The target is a rubrerythrin diiron-binding domain-containing protein from unclassified Candidatus Cloacimonadota.

Target sequence: MNNLSVNEVVEFALNIERNGKEFYEKALTRKDLSPQAKELLTKLRNEEIKHEAYFKTLGERQDLNEYMDPDGFSQTSSYLNSIVKAHIFNKPGAAVKLATEAKSMEEILKFAMQFEKDTLLYFHSLKEKTNNETAAKAVDAIIKEEIKHLEILGNYLDNL

Starting minibinder: GKTVKEILALFNPDDFKAFKKAAKKGSSKEEIDKILEKLWDNFDKAIKDSDDLSEEEKEDLKVILALFILFLILKAAANQ

Predicted structure:
Amino acid sequence: MNNLSVNEVVEFALNIERNGKEFYEKALTRKDLSPQAKELLTKLRNEEIKHEAYFKTLGERQDLNEYMDPDGFSQTSSYLNSIVKAHIFNKPGAAVKLATEAKSMEEILKFAMQFEKDTLLYFHSLKEKTNNETAAKAVDAIIKEEIKHLEILGNYLDNL
Amino acid sequence: GKTVKEILALFNPDDFKAFKKAAKKGSSKEEIDKILEKLWDNFDKAIKDSDDLSEEEKEDLKVILALFILFLILKAAANQ
Repeated sequence: MNNLSVNEVVEFALNIERNGKEFYEKALTRKDLSPQAKELLTKLRNEEIKHEAYFKTLGERQDLNEYMDPDGFSQTSSYLNSIVKAHIFNKPGAAVKLATEAKSMEEILKFAMQFEKDTLLYFHSLKEKTNNETAAKAVDAIIKEEIKHLEILGNYLDNL
Repeated sequence: GKTVKEILALFNPDDFKAFKKAAKKGSSKEEIDKILEKLWDNFDKAIKDSDDLSEEEKEDLKVILALFILFLILKAAANQ
């Protein structure tokens, strides 16, 4: 049975922020970006940088490190594992590869859309695995932010 | 303004101690949930009351805090 530990759930979330940063950083080196696309991607990159820094700071705190121990989570859903494996940036190097190999600005924005969709699916699915009101509020806060990113990207794509 | 380290210092250390103690002794789901709700409320209030954080910084910190609280909830559930 293939189970996700609690540390793997948190590590995947941290990797989402890191992989998003790598994708946006690489995409911003492209010469086919409109000024508006550059502004949008810069904003999204900066948000990933801030989130990564926050998680790194949390992980360095001694009184929190005990809760990131790999022994902690005994219940893992094969459904969540499937969603993690299907995430567009899950495999090492995928974010940089997709940003590099994209044939156009439109394809970059579609990959960004897919990243936001896969991230949203992960957090919605995680919410379904919790039966705790405080956890549901916490996940809803994350979902709300990802929906904002999706709306901004979608509006931009619609006006191409 | 306040750094991420300064915001994290607003975590009430006694609330973390209560969570660690309750989790180790196998406290009920309801007791654990109450401790975690208090942690969330304390951080949410500290972020909202900060004069030094922009609204964007407040939202960013709430996302990070949400993931940390979710981790604690999942770890507590795994111990039951």

Every structure and effect described here comes from a prediction model, and none has been measured in a binding experiment.

The first candidate makes I64V, L67I and F68L in the binder's fourth helix and is predicted to strengthen binding greatly. The starting design has no reliable placement, but now V64 rests against target H51, Y54 and F55, I67 against F55, F123 and I142, and L68 against L58. These aliphatic side chains plausibly fit the largely hydrophobic surface better, though their contributions can't be separated. This becomes the current lead.

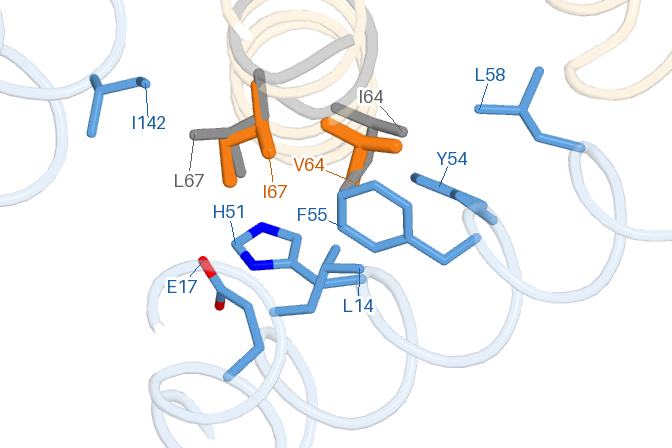
Binder L67I and I64V near target H51, Y54, F55 and I142, with old side chains gray, new ones orange and target residues blue. These views use one predicted model apiece and draw its polar contacts as dashes; some don't hold up in repeat predictions, and the text doesn't count them.

Adding K24E, V63F and A77E is predicted to strengthen binding. F63 keeps valine's contacts with target H51, I142 and E145 and also reaches E17. Position 24 makes no lasting contact either way, and E77 only grazes target T130 and N132. The larger ring is the likeliest contributor, but it isn't tested alone here. All three substitutions carry forward.

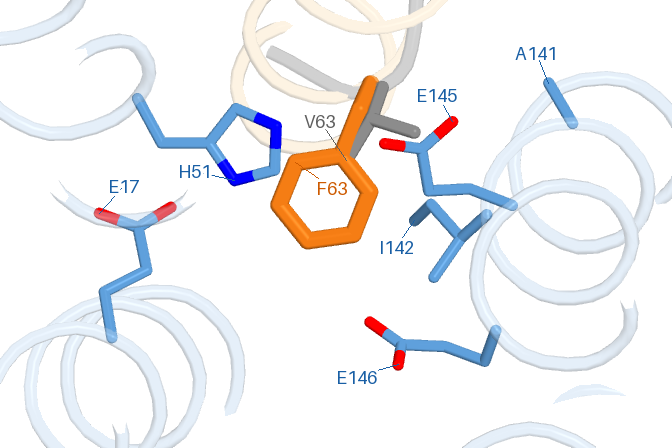
Binder V63F among target E17, H51, I142 and E145.

F63Q on its own is predicted to weaken binding. Glutamine keeps target E145 but lets go of E17, H51 and I142, while binder W40 loses target K137 and A141. Despite its polar neighbors, this site seems to prefer a broad nonpolar face to a flexible amide. F63 stays.

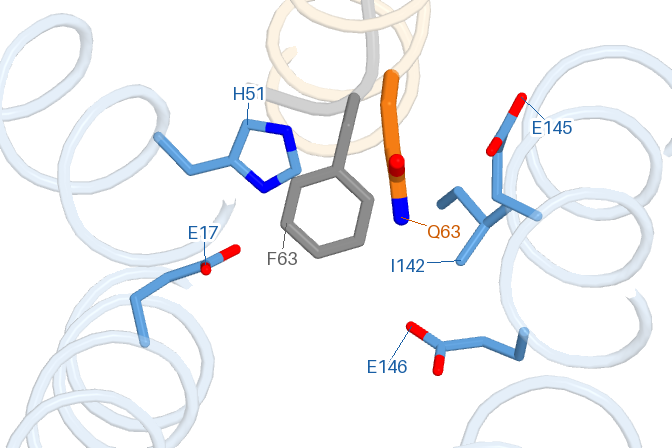
Binder F63Q with target E17, H51, I142 and E145.

With L65R, F71Y and E77V, predicted binding weakens sharply. Y71 holds on to target V6, V10 and M68, trades Y67 for N7, and hydrogen bonds to the M68 backbone. R65 and V77 lose their predecessors' faint contacts. Burying a hydroxyl can cost more than its hydrogen bond repays, but any of the three could be responsible. None is kept.

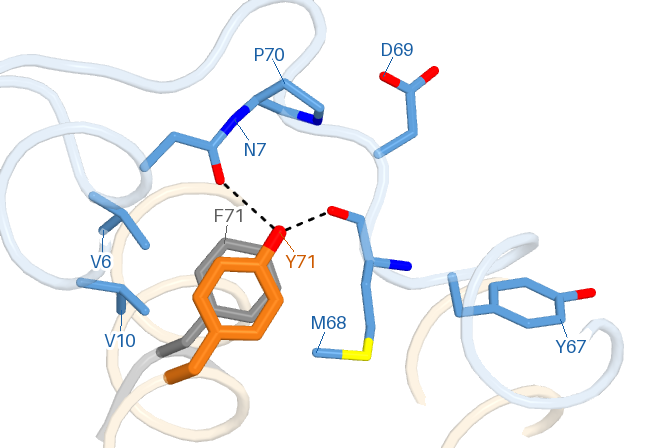
Binder F71Y near target V6, N7, V10, Y67 and M68.

The pair F11W and L70F is predicted to weaken binding severely, leaving no dependable placement. In the current lead, loop residue F11 touches target L64 and makes a backbone hydrogen bond to R61, while L70 nestles against target A135, A138 and V139. Both substitutions add bulk, so crowding at either site is a reasonable guess. Both are dropped.

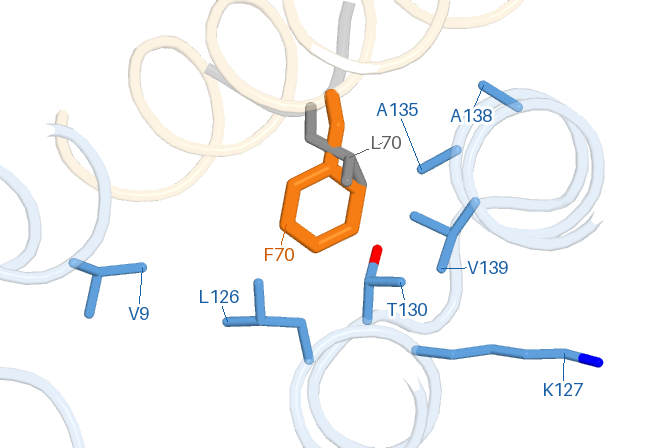
Binder L70F beside target L126, A135, A138 and V139.

I69L leaves predicted binding essentially unchanged. Isoleucine only brushes target T134 and A138, and leucine brushes T134. Rearranging a side chain of the same size at the interface's edge apparently matters little, and the current lead stands.

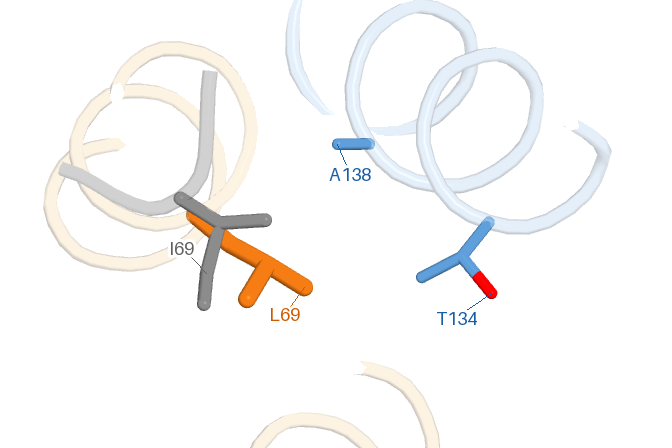
Binder I69L next to target T134 and A138.

Combining F16L, E37D and F63V is predicted to weaken binding considerably. In the binder's second helix, L16 retains target L64 but loses D63 and Y67. In the third, D37 gives up a salt bridge to target K137 for a hydrogen bond to T134. V63 no longer reaches target E17 or I142. Each side chain is shorter, and lost reach may be the shared problem. The set is discarded.

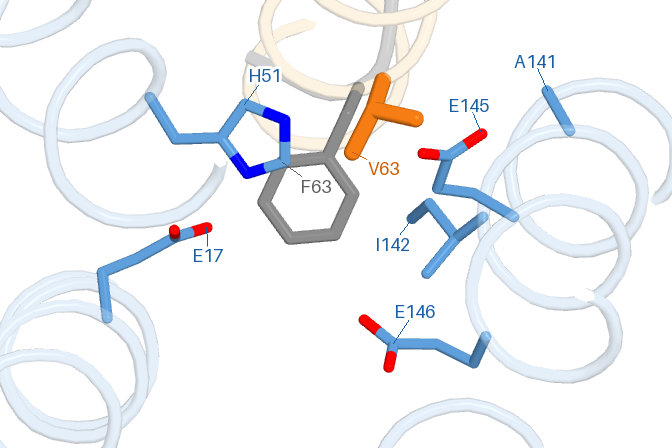
Binder F63V among target E17, H51, I142 and E145.

F19W together with E59K is predicted to weaken binding. Binder position 19 touches target Y67 with either ring. E59, on the fourth helix, forms a salt bridge with target K148 but lies near the like-charged E145, whereas K59 bridges to E47 and leans on E145. That looks like a fair trade, so the contacts don't explain the decline. Neither is retained.

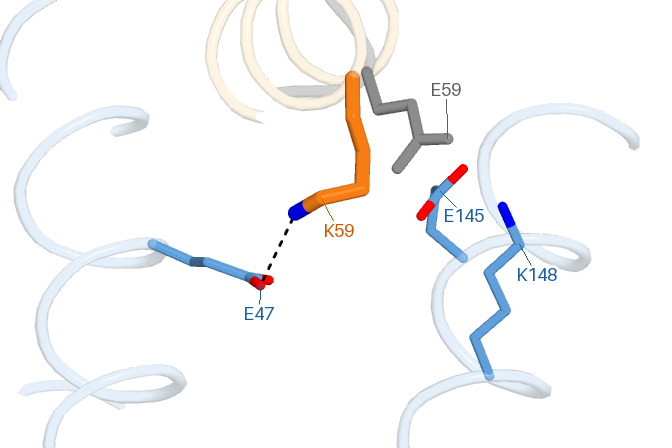
Binder E59K with target E47, E145 and K148.

The single substitution I69V is predicted to strengthen binding. Valine, like leucine earlier, only skims target T134. Farther away, the binder's first helix gains contacts with target A53, Y54 and T57, while binder F16 loses target D63 and Y67. A smaller residue may let the binder settle differently, but the local contacts offer no clear reason. V69 joins the current lead.

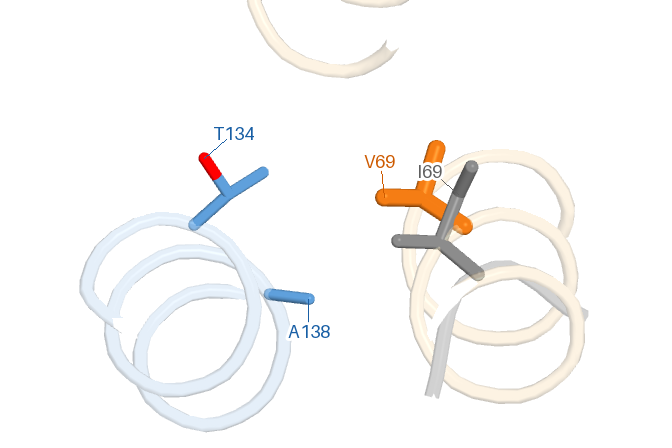
Binder I69V next to target T134 and A138.

A candidate carrying E59K and K75I is predicted to bind much more weakly. K59 again exchanges target K148 for E47. Near the end of the fourth helix, K75 had touched target Y67 and F73 and hydrogen bonded to the G72 backbone. I75 touches L4 and F73, and cannot make that side-chain bond. The binder also shifts, losing its recent first-helix contacts. Both are set aside.

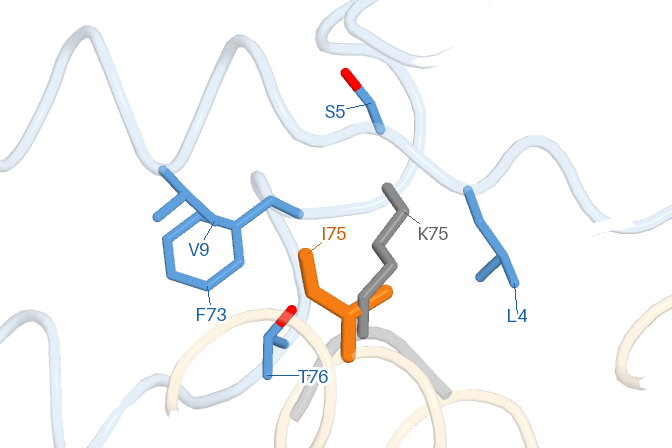
Binder K75I near target L4 and F73, with the old binder laid onto the new pose.

Tried alone, F16L is predicted to weaken binding. Leucine keeps target L64 and even adds D63, so the immediate contacts don't account for it. The first helix loses target A53, Y54 and T57, hinting that the ring helps position this part of the binder. F16 remains.

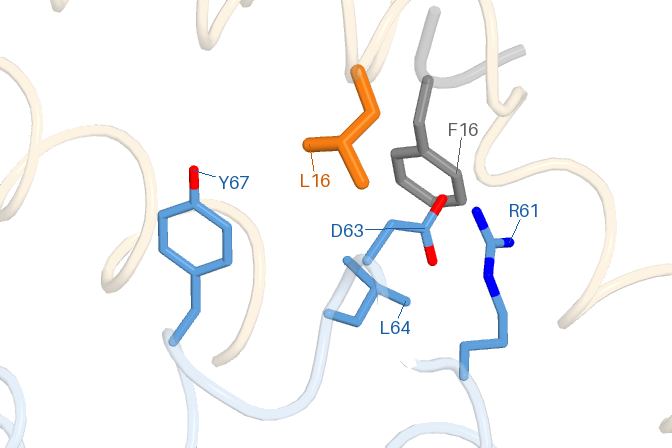
Binder F16L among target R61, D63, L64 and Y67.

P13K, D33S and I67F together make no real difference to predicted binding. F67 adds target A13 and F123 to isoleucine's F55 and I142. In the second helix, K13 loses proline's contact with target D63 and only grazes R61. In the third, S33 hydrogen bonds to target N132 where aspartate bonded to T134. Gains and losses may cancel, and the current lead is unchanged.

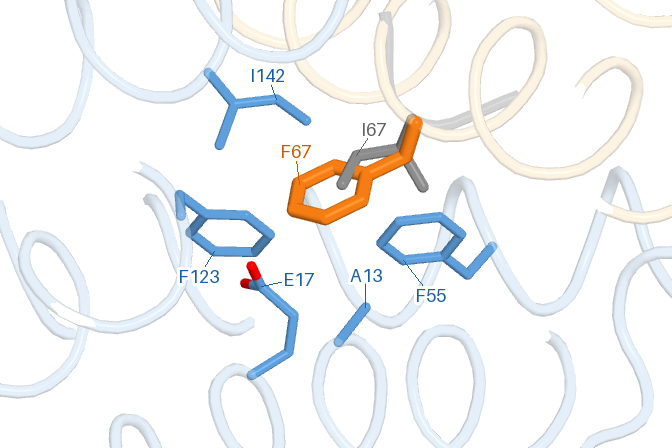
Binder I67F with target A13, F55, F123 and I142.

Introducing I73V and K75Y is predicted to strengthen binding. On the fourth helix, V73 keeps target N132 and A135 but releases T134. Y75 lies against target Y67, giving up lysine's contacts with G72 and F73. Elsewhere, binder F16 regains target D63 and Y67, and binder N12 gains a backbone hydrogen bond to target R61. Aromatic contact and better seating of the second helix could both help. The pair carries forward.

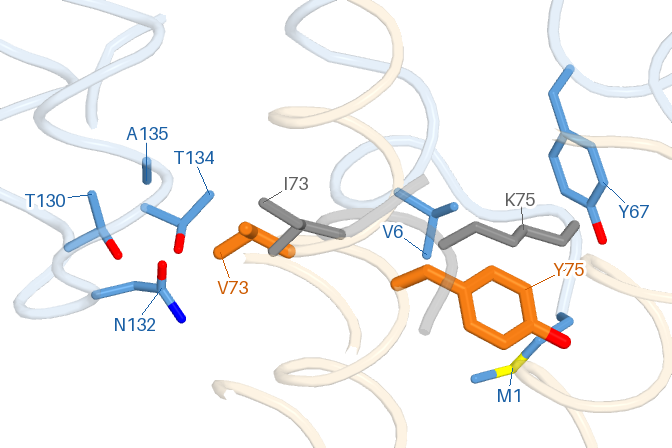
Binder I73V and K75Y near target Y67, N132, T134 and A135.

Predicted binding weakens with P13K, L36I and Y75I. K13 abandons proline's contacts with target R61 and D63, third-helix I36 makes only slight contact with target T134 where leucine sat firmly, and I75 still meets target Y67. Backbone hydrogen bonds from binder F11 and N12 to target R61 also disappear, perhaps because proline had braced the adjoining loop. The candidate is not adopted.

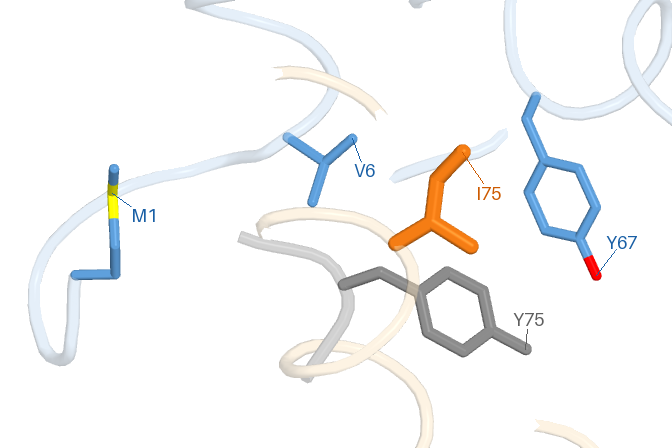
Binder Y75I near target M1, V6 and Y67.

K20L, E37K and D44K are predicted to weaken binding substantially, and the binder moves. Second-helix L20 gains target Y67, while position 44 stays clear of the target. K37 loses glutamate's salt bridge to target K137 and the backbone hydrogen bond to T134. Putting lysine near lysine is a plausible cause, though not an isolated one. None carries forward.

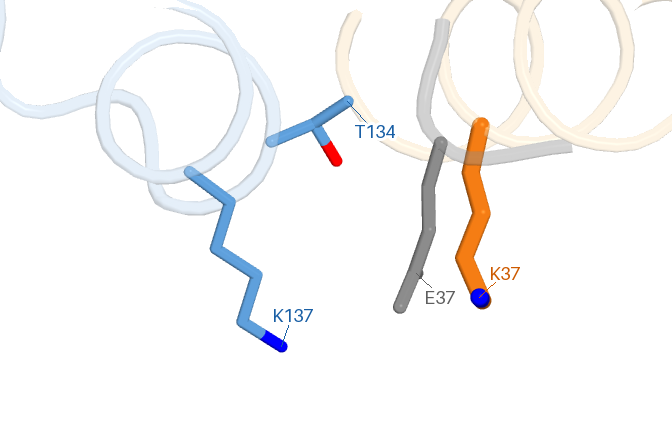
Binder E37K beside target T134 and K137.

By itself, E59K is predicted to weaken binding greatly. It replaces an apparent repulsion from target E145 with salt bridges to both E47 and E145, so the local contacts don't explain the result. Distant contacts do suffer, with binder N12 and P13 losing target R61 and binder L36 losing target T134. E59 is kept.

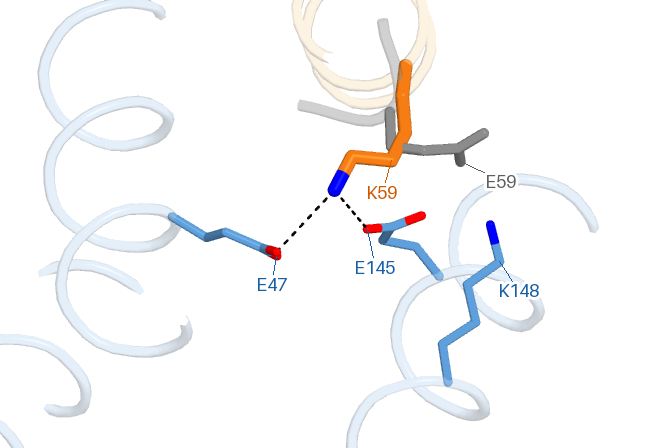
Binder E59K with target E47, E145 and K148.

The best design overall is the lead that gained I73V and K75Y. It also carries K24E, V63F, I64V, L67I, F68L, I69V and A77E, has a confidently modelled interface, and is predicted to bind far more strongly than the start.

Final sequence: GKTVKEILALFNPDDFKAFKKAAEKGSSKEEIDKILEKLWDNFDKAIKDSDDLSEEEKEDLKFVLAILVLFLVLYAEANQ

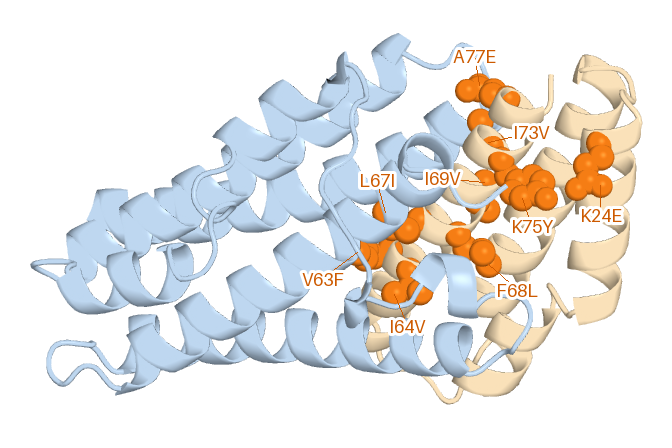
The whole final complex, with the target pale blue, the binder pale orange and side chains that differ from the start as orange spheres.

For this target, the predictions favor a hydrophobic face on the binder's fourth helix. That means an aromatic ring at 63 against target H51 and I142, and aliphatic residues at 64 and 67 over target F55, although 67 may tolerate phenylalanine. The best design continues that face with L70 against target A135, A138 and V139, and F71 against V6 and V10. Small valines suit the edge at 69 and probably 73.

Around this core, the predictions favor binder P13, F16 and Y75 along the target's R61 to Y67 stretch, and binder L36, E37 and W40 along target T134 to A141, with E37 supplying an acid for K137. Most of these preferences come from grouped substitutions and remain tentative. The clearest things to avoid are glutamine at 63, leucine at 16 and lysine at 59, however attractive its salt bridges look. Enlarging 11 and 70 together is also strongly disfavored.